Fitting a nanobody to the putative regulatory protein ENW42_05905

The surface this nanobody covers is a largely hydrophobic stretch of beta strands with a helix alongside and an acidic loop at one edge. It belongs to ENW42_05905, a putative regulatory protein from an Armatimonadota bacterium.

Target sequence, possibly one domain of the protein: MNVISVGFGNYVTCERIVAIISPDSSPIKRAVQEARKVGNLIDATQGRKTKSVVFTDDGRLVISGLGPETLAKRMNSEVAGADLE

Starting nanobody: QVQLQESGGGLVQPGGSLRLSCAASGDFDSILVVGWYRQSPGKQRELVATIVGDIVTNHVYSVKGRFTISRENAKNAWYLQMNSLKPEDTGVYYCHAITLYLRPSWGQGTQVTVSS

Predicted structure:
Amino acid sequence: MNVISVGFGNYVTCERIVAIISPDSSPIKRAVQEARKVGNLIDATQGRKTKSVVFTDDGRLVISGLGPETLAKRMNSEVAGADLE
Amino acid sequence: QVQLQESGGGLVQPGGSLRLSCAASGDFDSILVVGWYRQSPGKQRELVATIVGDIVTNHVYSVKGRFTISRENAKNAWYLQMNSLKPEDTGVYYCHAITLYLRPSWGQGTQVTVSS
Repeated sequence: MNVISVGFGNYVTCERIVAIISPDSSPIKRAVQEARKVGNLIDATQGRKTKSVVFTDDGRLVISGLGPETLAKRMNSEVAGADLE
Repeated sequence: QVQLQESGGGLVQPGGSLRLSCAASGDFDSILVVGWYRQSPGKQRELVATIVGDIVTNHVYSVKGRFTISRENAKNAWYLQMNSLKPEDTGVYYCHAITLYLRPSWGQGTQVTVSS
């Protein structure tokens, strides 16, 4: 079981991540708003610009100030994951 | 609500191909994320691939280059094309959707068996 940092001491289990998407489109922005409204949003930005929306397998969302490419590299990095253990 | 129905599973020899289908009904326009999961006997269910709009993410390295997720142009069906199948690919394959309202939906699963 692997985790990645999504910023500011927040971690997400890689197995739970289903998609990492830039918040550029109206449907993604609306999904973030809906998650915040109903309490399904984990805000890992500390108020900084949202660069990624992380979708998990139970419908909860994480917003992060880290870009999608950065998070994707963390998911795929065997060396980085091993080092941080 | 969204309902999902998988089809296309079956028995196939190693090296063969199958195309799984996931048909959506109900409020399928609300679907934001579609994924294919698989569960082999005695193992944990694993996410194979997801598609959001035109963006595809592959989640299992051992199927890289062999499995392709895609969407039907009519916009209410998704596919998992499985090529170069191996016995290790045997399992139940599930279609999974997350709607705009963050409500996950699961199909009932379709059995894939890769055996000589």

Numbering runs sequentially along each chain and follows no antibody scheme. All structures and outcomes here are computed, and none is a laboratory measurement.

At the start, the nanobody's CDR1 meets target I28 and F55, CDR2 lies against target V18 and I21, and CDR3 reaches the helix and the loop carrying target D57 and D58. Framework residues touch target V18 and N76. Each candidate mutates the reference, meaning the best nanobody so far, and is compared with it.

1. L32F, in CDR1, ranks lower. The leucine rests against target I28 and F55, and the phenylalanine keeps these while reaching P27 and A31. Elsewhere, binder I98 gains target G59, but binder V52 loses target I21 and binder L100 loses target P27. The ring suits this greasy patch chemically, but its bulk may shift the neighboring loops.

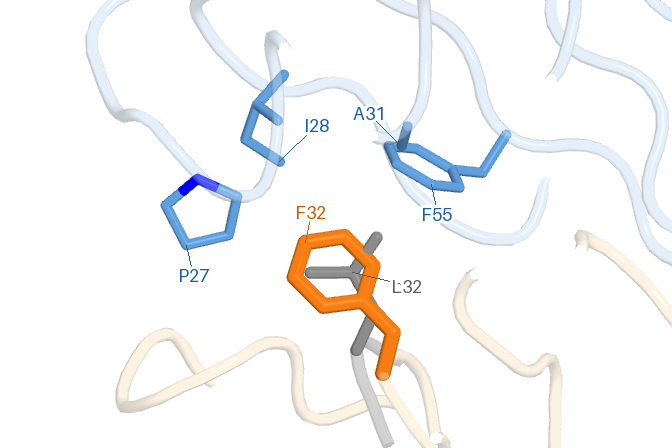
L32F near target P27, I28, A31 and F55, with the old side chain gray, the new one orange and target residues blue. Here and below, any dashes link polar atoms that lie close in one sampled model; the text follows the consensus of the predictions, so the two can differ.

2. L102D, in CDR3, is predicted to be tolerated, ranking about level with the reference, which stays. The leucine's contacts with target A35, G59 and L61 vanish, as one might expect for a charge at a nonpolar site. Binder L32 and L100 also lose target I28 and P27, respectively. New contacts may compensate: binder I98 with target V18, binder Y101 with target E34, and binder P104 with target G59.

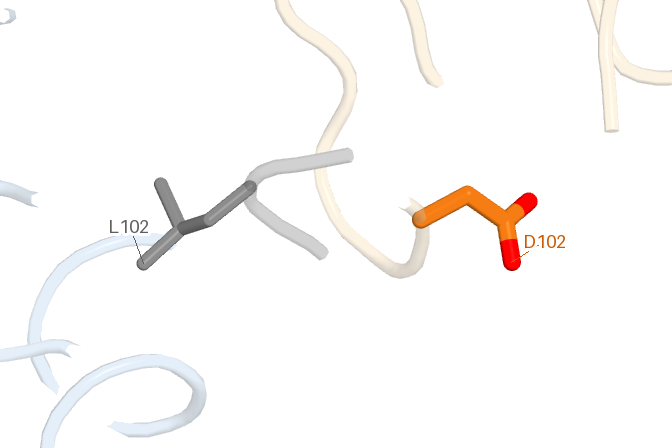
L102D, with the old binder laid onto the new pose and no target residue close enough to draw.

3. L32G is a much poorer predicted binder. Glycine removes the side chain that covered target I28 and F55, and the nanobody can no longer be placed reliably. Losing that hydrophobic cover is a likely cause, perhaps along with a floppier CDR1.

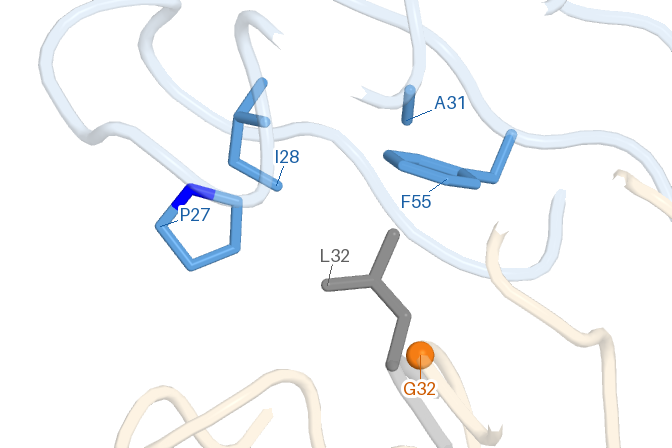
L32G beside target P27, I28, A31 and F55.

4. L32V with H96P ranks far lower, and no dependable complex emerges. Valine shortens the reach toward target I28 and F55. Proline, in CDR3, replaces a histidine that lies against target D57 and hydrogen bonds to its backbone, something proline has no donor for. Either mutation could be responsible.

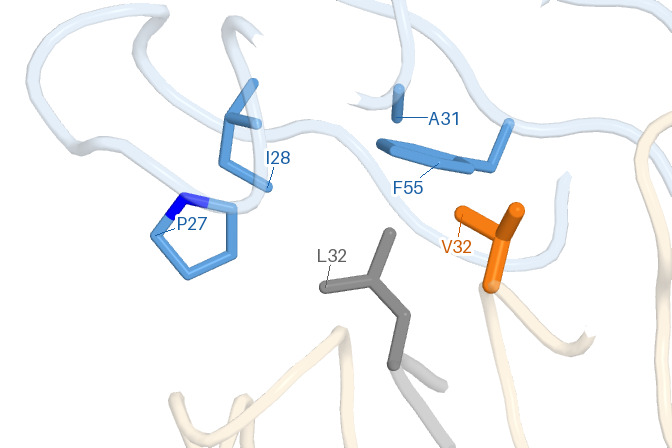
L32V, one mutation of the pair, near target P27, I28, A31 and F55.

5. V33H, in CDR1, is computed to be strongly unfavorable. The valine sits against target F55, whereas with histidine the docking becomes uncertain. A larger, polar ring probably fits poorly where a compact hydrocarbon meets the target's aromatic side chain.

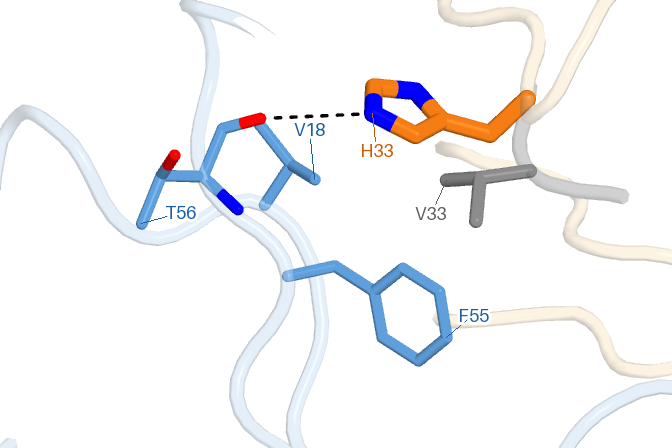
V33H with target V18, F55 and T56.

6. V52P with I55Q, both in CDR2, gives a large predicted loss and no trustworthy pose. Binder V52 touches target I21 in the reference, while binder I55 has no consistent partner. Proline could distort the loop and disturb the I21 contact, though the glutamine's share cannot be separated out.

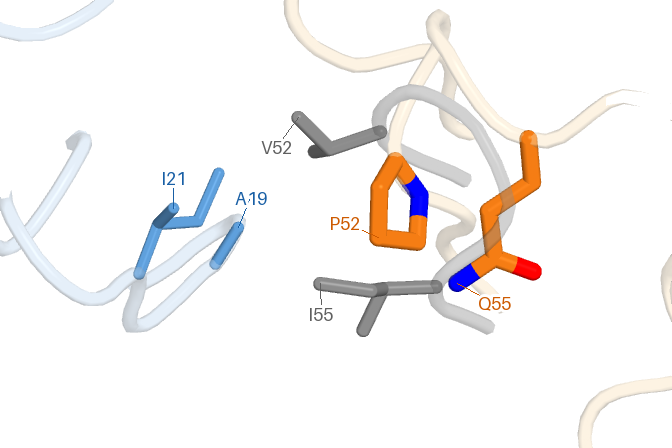
V52P and I55Q near target A19 and I21.

7. V56R, in CDR2, ranks higher and becomes the reference. Neither valine nor arginine makes a lasting contact with the target, so the contacts do not explain the gain. A charged side chain may simply suit a position away from the nonpolar interface.

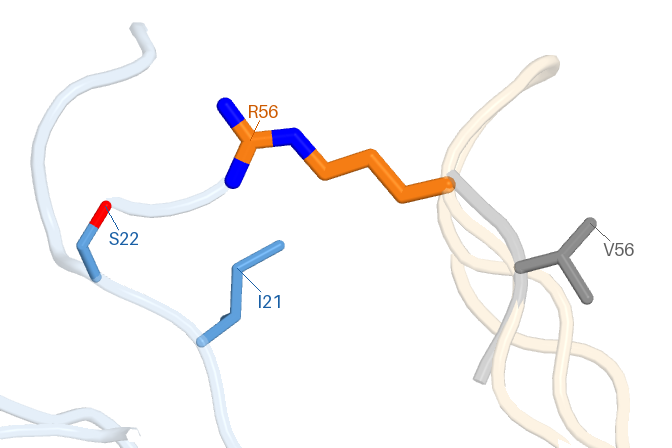
V56R near target I21 and S22, with the old binder laid onto the new pose.

8. D29E with T50S is predicted to be advantageous, and both are carried forward alongside R56. Binder position 29, in CDR1, stays clear of the target with either acid. In CDR2, serine preserves threonine's contact with target V18 and the hydrogen bond to its backbone, so the methyl group appears dispensable. With the contacts unchanged, neither mutation can claim the improvement.

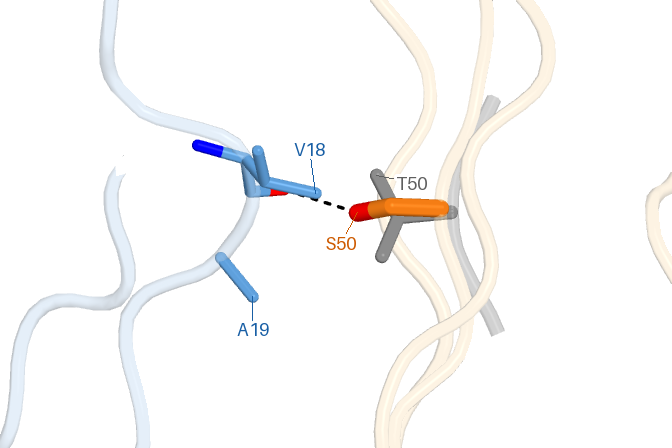
T50S, one mutation of the pair, beside target V18 and A19.

9. L32R with V33L ranks far below the reference, leaving the binding geometry unresolved. Binder L32 covers target I28 and F55, and binder V33 by now touches target V18 as well as F55. Arginine brings a charge to this nonpolar patch and leucine adds bulk next door. Both are plausible problems, and this candidate cannot distinguish them.

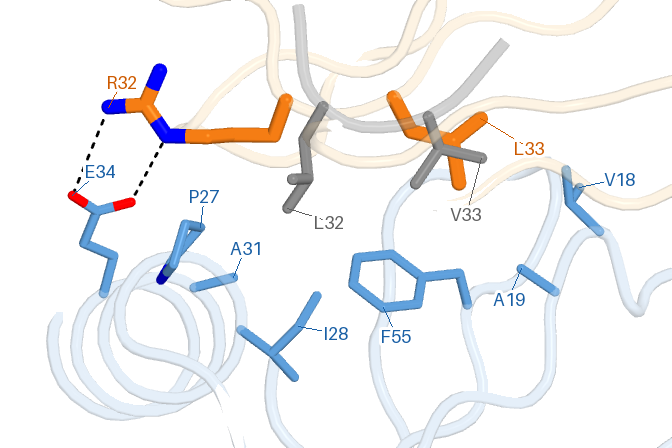
L32R and V33L among target residues including V18, I28, A31 and F55.

10. P104V, in CDR3, is a predicted gain and joins the reference. Valine lies against target D58 just as proline does. The differences are elsewhere: binder I98 picks up target F55, and binder L102 lets go of target G59. Releasing proline's backbone constraint may let CDR3 settle more closely over the aromatic ring.

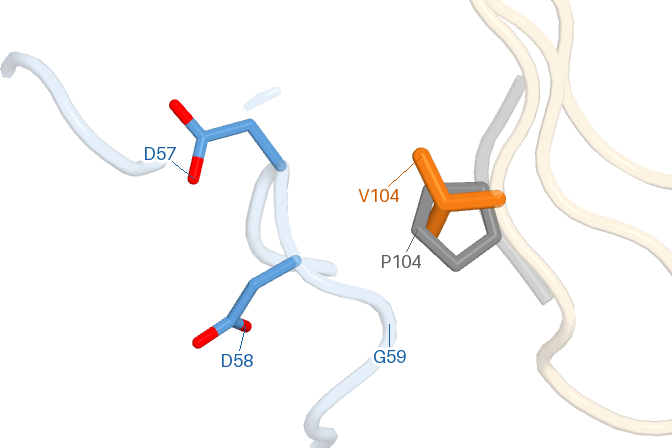
P104V next to target D57, D58 and G59.

11. G35P with L102M is predicted to be severely damaging. Binder G35, in CDR1, only grazes target V18, and binder L102 meets target E34, A35 and L61; neither replacement holds a contact. Binder S50 loses its packing against target V18, binder H96 its hydrogen bond to target D57, and binder I98 trades target F55 for V18. Since aspartate is tolerated at 102, the proline is the likelier culprit, perhaps by distorting the nanobody's backbone, but it is not tested alone.

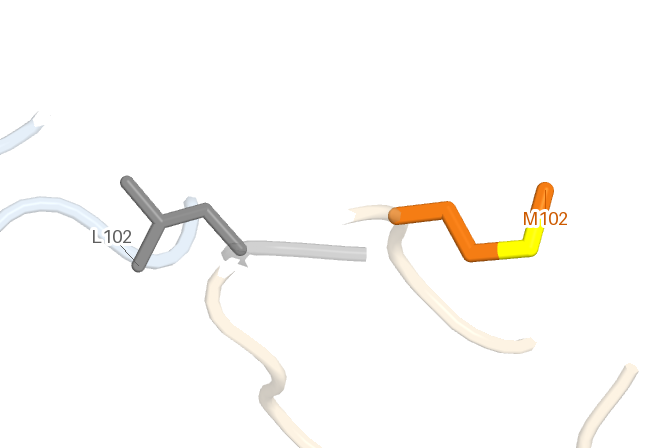
L102M, one mutation of the pair, with the old binder laid onto the new pose and no target residue near enough to show.

12. V33W with L102T is a far poorer predicted binder, with no convincing placement on the target. Tryptophan puts a large ring system where valine meets target V18 and F55. Threonine is shorter and more polar than the leucine facing target E34, A35 and L61. The earlier results cast more suspicion on position 33, although this pair cannot settle it.

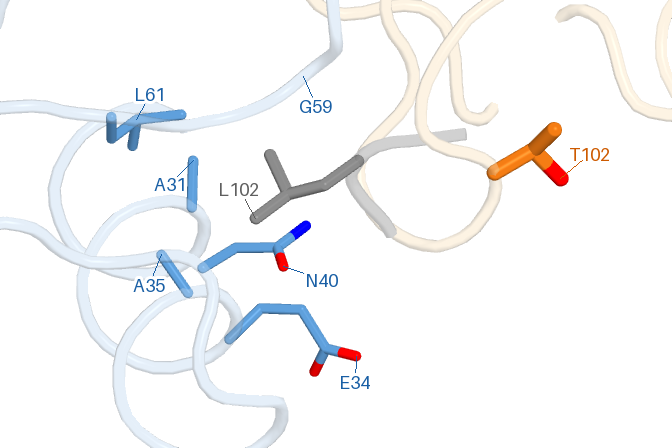
L102T, with the variant laid onto the earlier design's pose, near target E34, A35, G59 and L61.

13. V33W alone also ranks far lower. Again there is no reliable complex, so the tryptophan is enough to produce a loss like the previous one, and the effect of L102T remains unknown. Taken with V33H, this suggests that the space by target V18 and F55 is too tight for a ring.

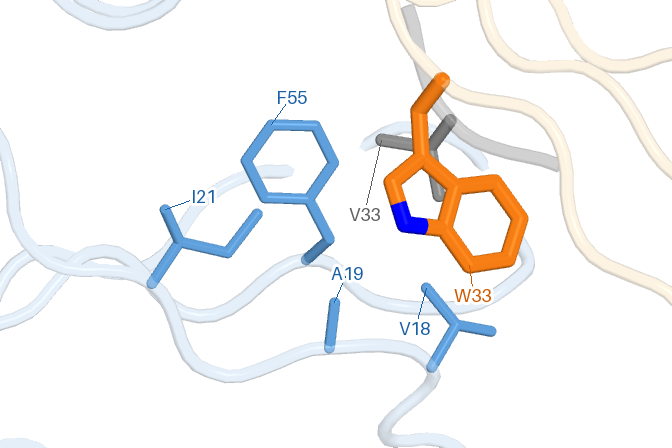
V33W among target V18, A19, I21 and F55.

14. Y101S, in CDR3, is computed to be roughly neutral and is not kept. Tyrosine and serine both just brush target E34. Removing a whole aromatic ring with so little effect suggests that this side chain contributes little at the rim of the interface.

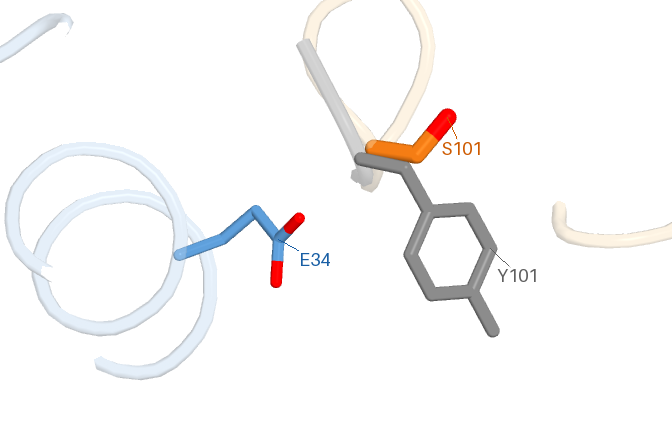
Y101S beside target E34.

15. L100V, also in CDR3, leaves the ranking about where it is, and the reference keeps leucine. The leucine leans on target P27, while the shorter valine skims target A31 and E34 instead. The P27 contact therefore seems expendable, at least when a small hydrophobic residue remains near the helix.

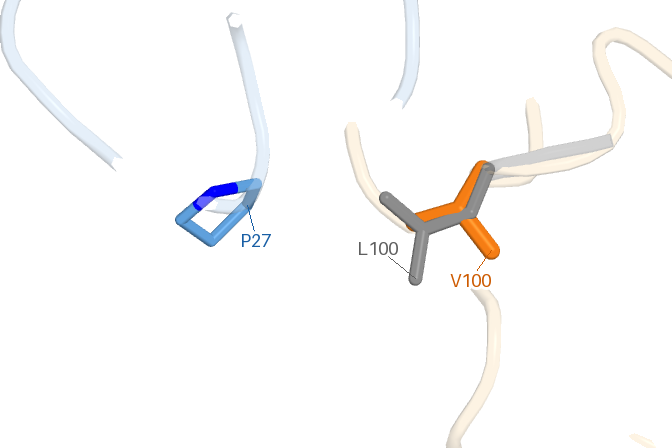
L100V near target P27.

16. S50L with I98L brings a large predicted loss, and the nanobody's position becomes uncertain. Leucine at 50 is bulkier than serine and lacks a hydroxyl to offer the backbone of target V18. Leucine at 98, in CDR3, moves the branch point of the side chain touching target F55 and G59. Either change, or both, could spoil the fit.

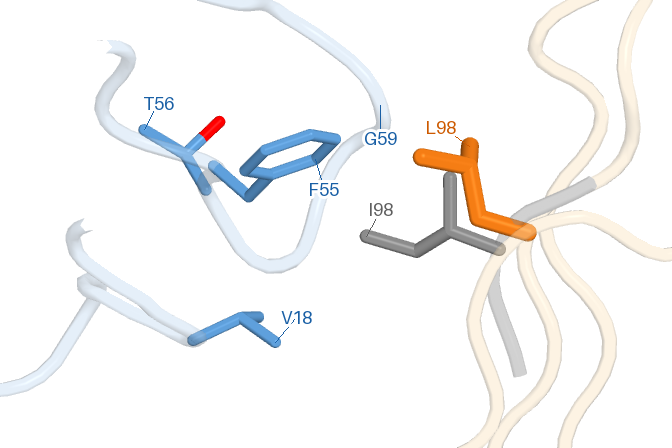
I98L, one mutation of the pair, near target V18, F55, T56 and G59.

17. I98V ranks lower. Isoleucine fits against target F55 and G59, but valine, one carbon shorter, makes only glancing contact with F55, T56 and G59. The side chain is still hydrophobic and beta-branched, so lost reach is the most natural explanation.

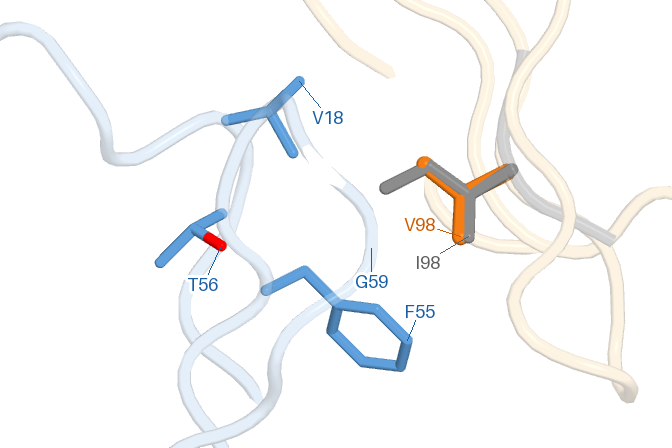
I98V with target V18, F55, T56 and G59.

18. Y101L is predicted to be tolerated, with no clear change in rank, so tyrosine stays. Leucine makes fuller contact with target E34, and binder I55 now touches target I21. These additions bring no predicted advantage, which agrees with Y101S in marking position 101 as permissive.

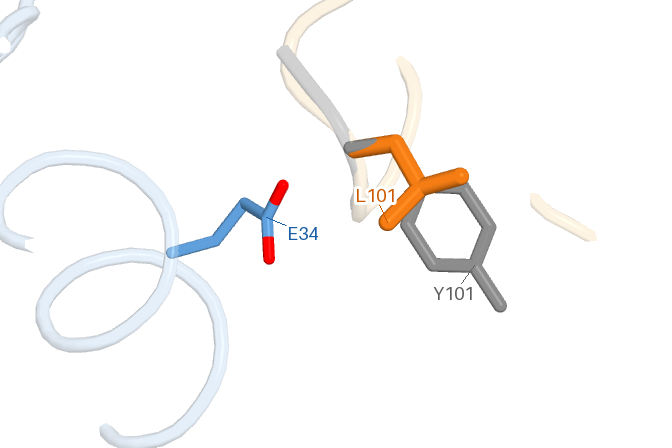
Y101L beside target E34.

19. S50K is computed to be highly unfavorable. Serine nestles against target V18 and hydrogen bonds to its backbone, whereas the lysine candidate yields no credible docking. A long, charged side chain probably cannot fit this close approach. Only the small hydroxyl residues, serine and threonine, hold up here among those tried.

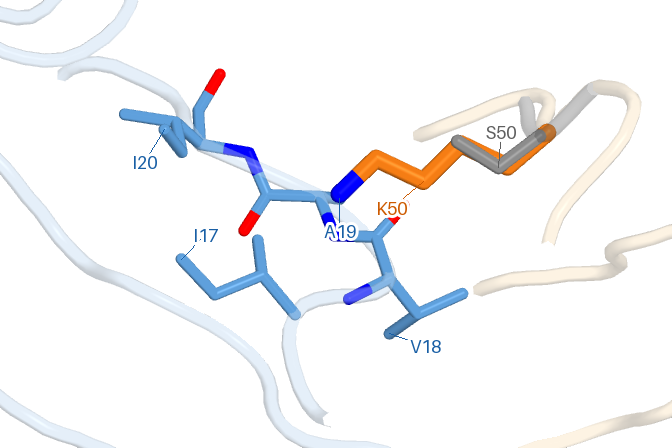
S50K, with the variant laid onto the earlier design's pose, near target I17, V18, A19 and I20.

The best design overall is candidate 10, carrying D29E, T50S, V56R and P104V. It ranks far higher than the starting nanobody, and its interface is predicted with confidence.

Final sequence: QVQLQESGGGLVQPGGSLRLSCAASGDFESILVVGWYRQSPGKQRELVASIVGDIRTNHVYSVKGRFTISRENAKNAWYLQMNSLKPEDTGVYYCHAITLYLRVSWGQGTQVTVSS

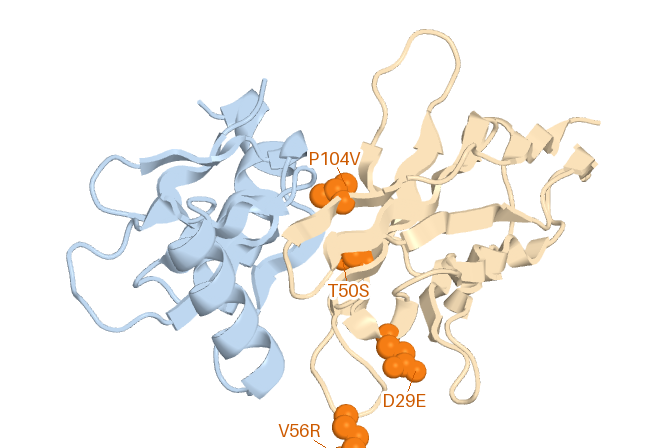
The final complex, with the target pale blue, the binder pale orange and the side chains that differ from the start as orange spheres.

What the predictions favor on this target is closely fitted aliphatic cover around its F55. Binder L32 spans target I28 and F55, and both phenylalanine and glycine do worse there. Binder V33 meets target V18 and F55 and appears to need a compact side chain. Binder I98 seems to need its full length to reach target F55 and G59. Binder L47 and V52 extend the nonpolar contact over target V18 and I21, though neither is tested alone.

Hydrogen bonds to the target's backbone accompany this core. The predictions favor a small hydroxyl residue at binder position 50, facing target V18. Binder H96 bonds to target D57 in the final model, but its importance is less certain because it changes only as part of a pair. The CDR3 positions facing the helix, 100 to 102, tolerate the single substitutions tried without a predicted gain. The gains come from arginine at 56, valine at 104 and the D29E and T50S pair, none of which gives the mutated residue a new target contact.

The predictions argue against rings at binder position 33, lysine at 50, and trimming L32 or I98. New prolines also warrant caution, since every candidate with one ranks far lower, although each carries a second mutation.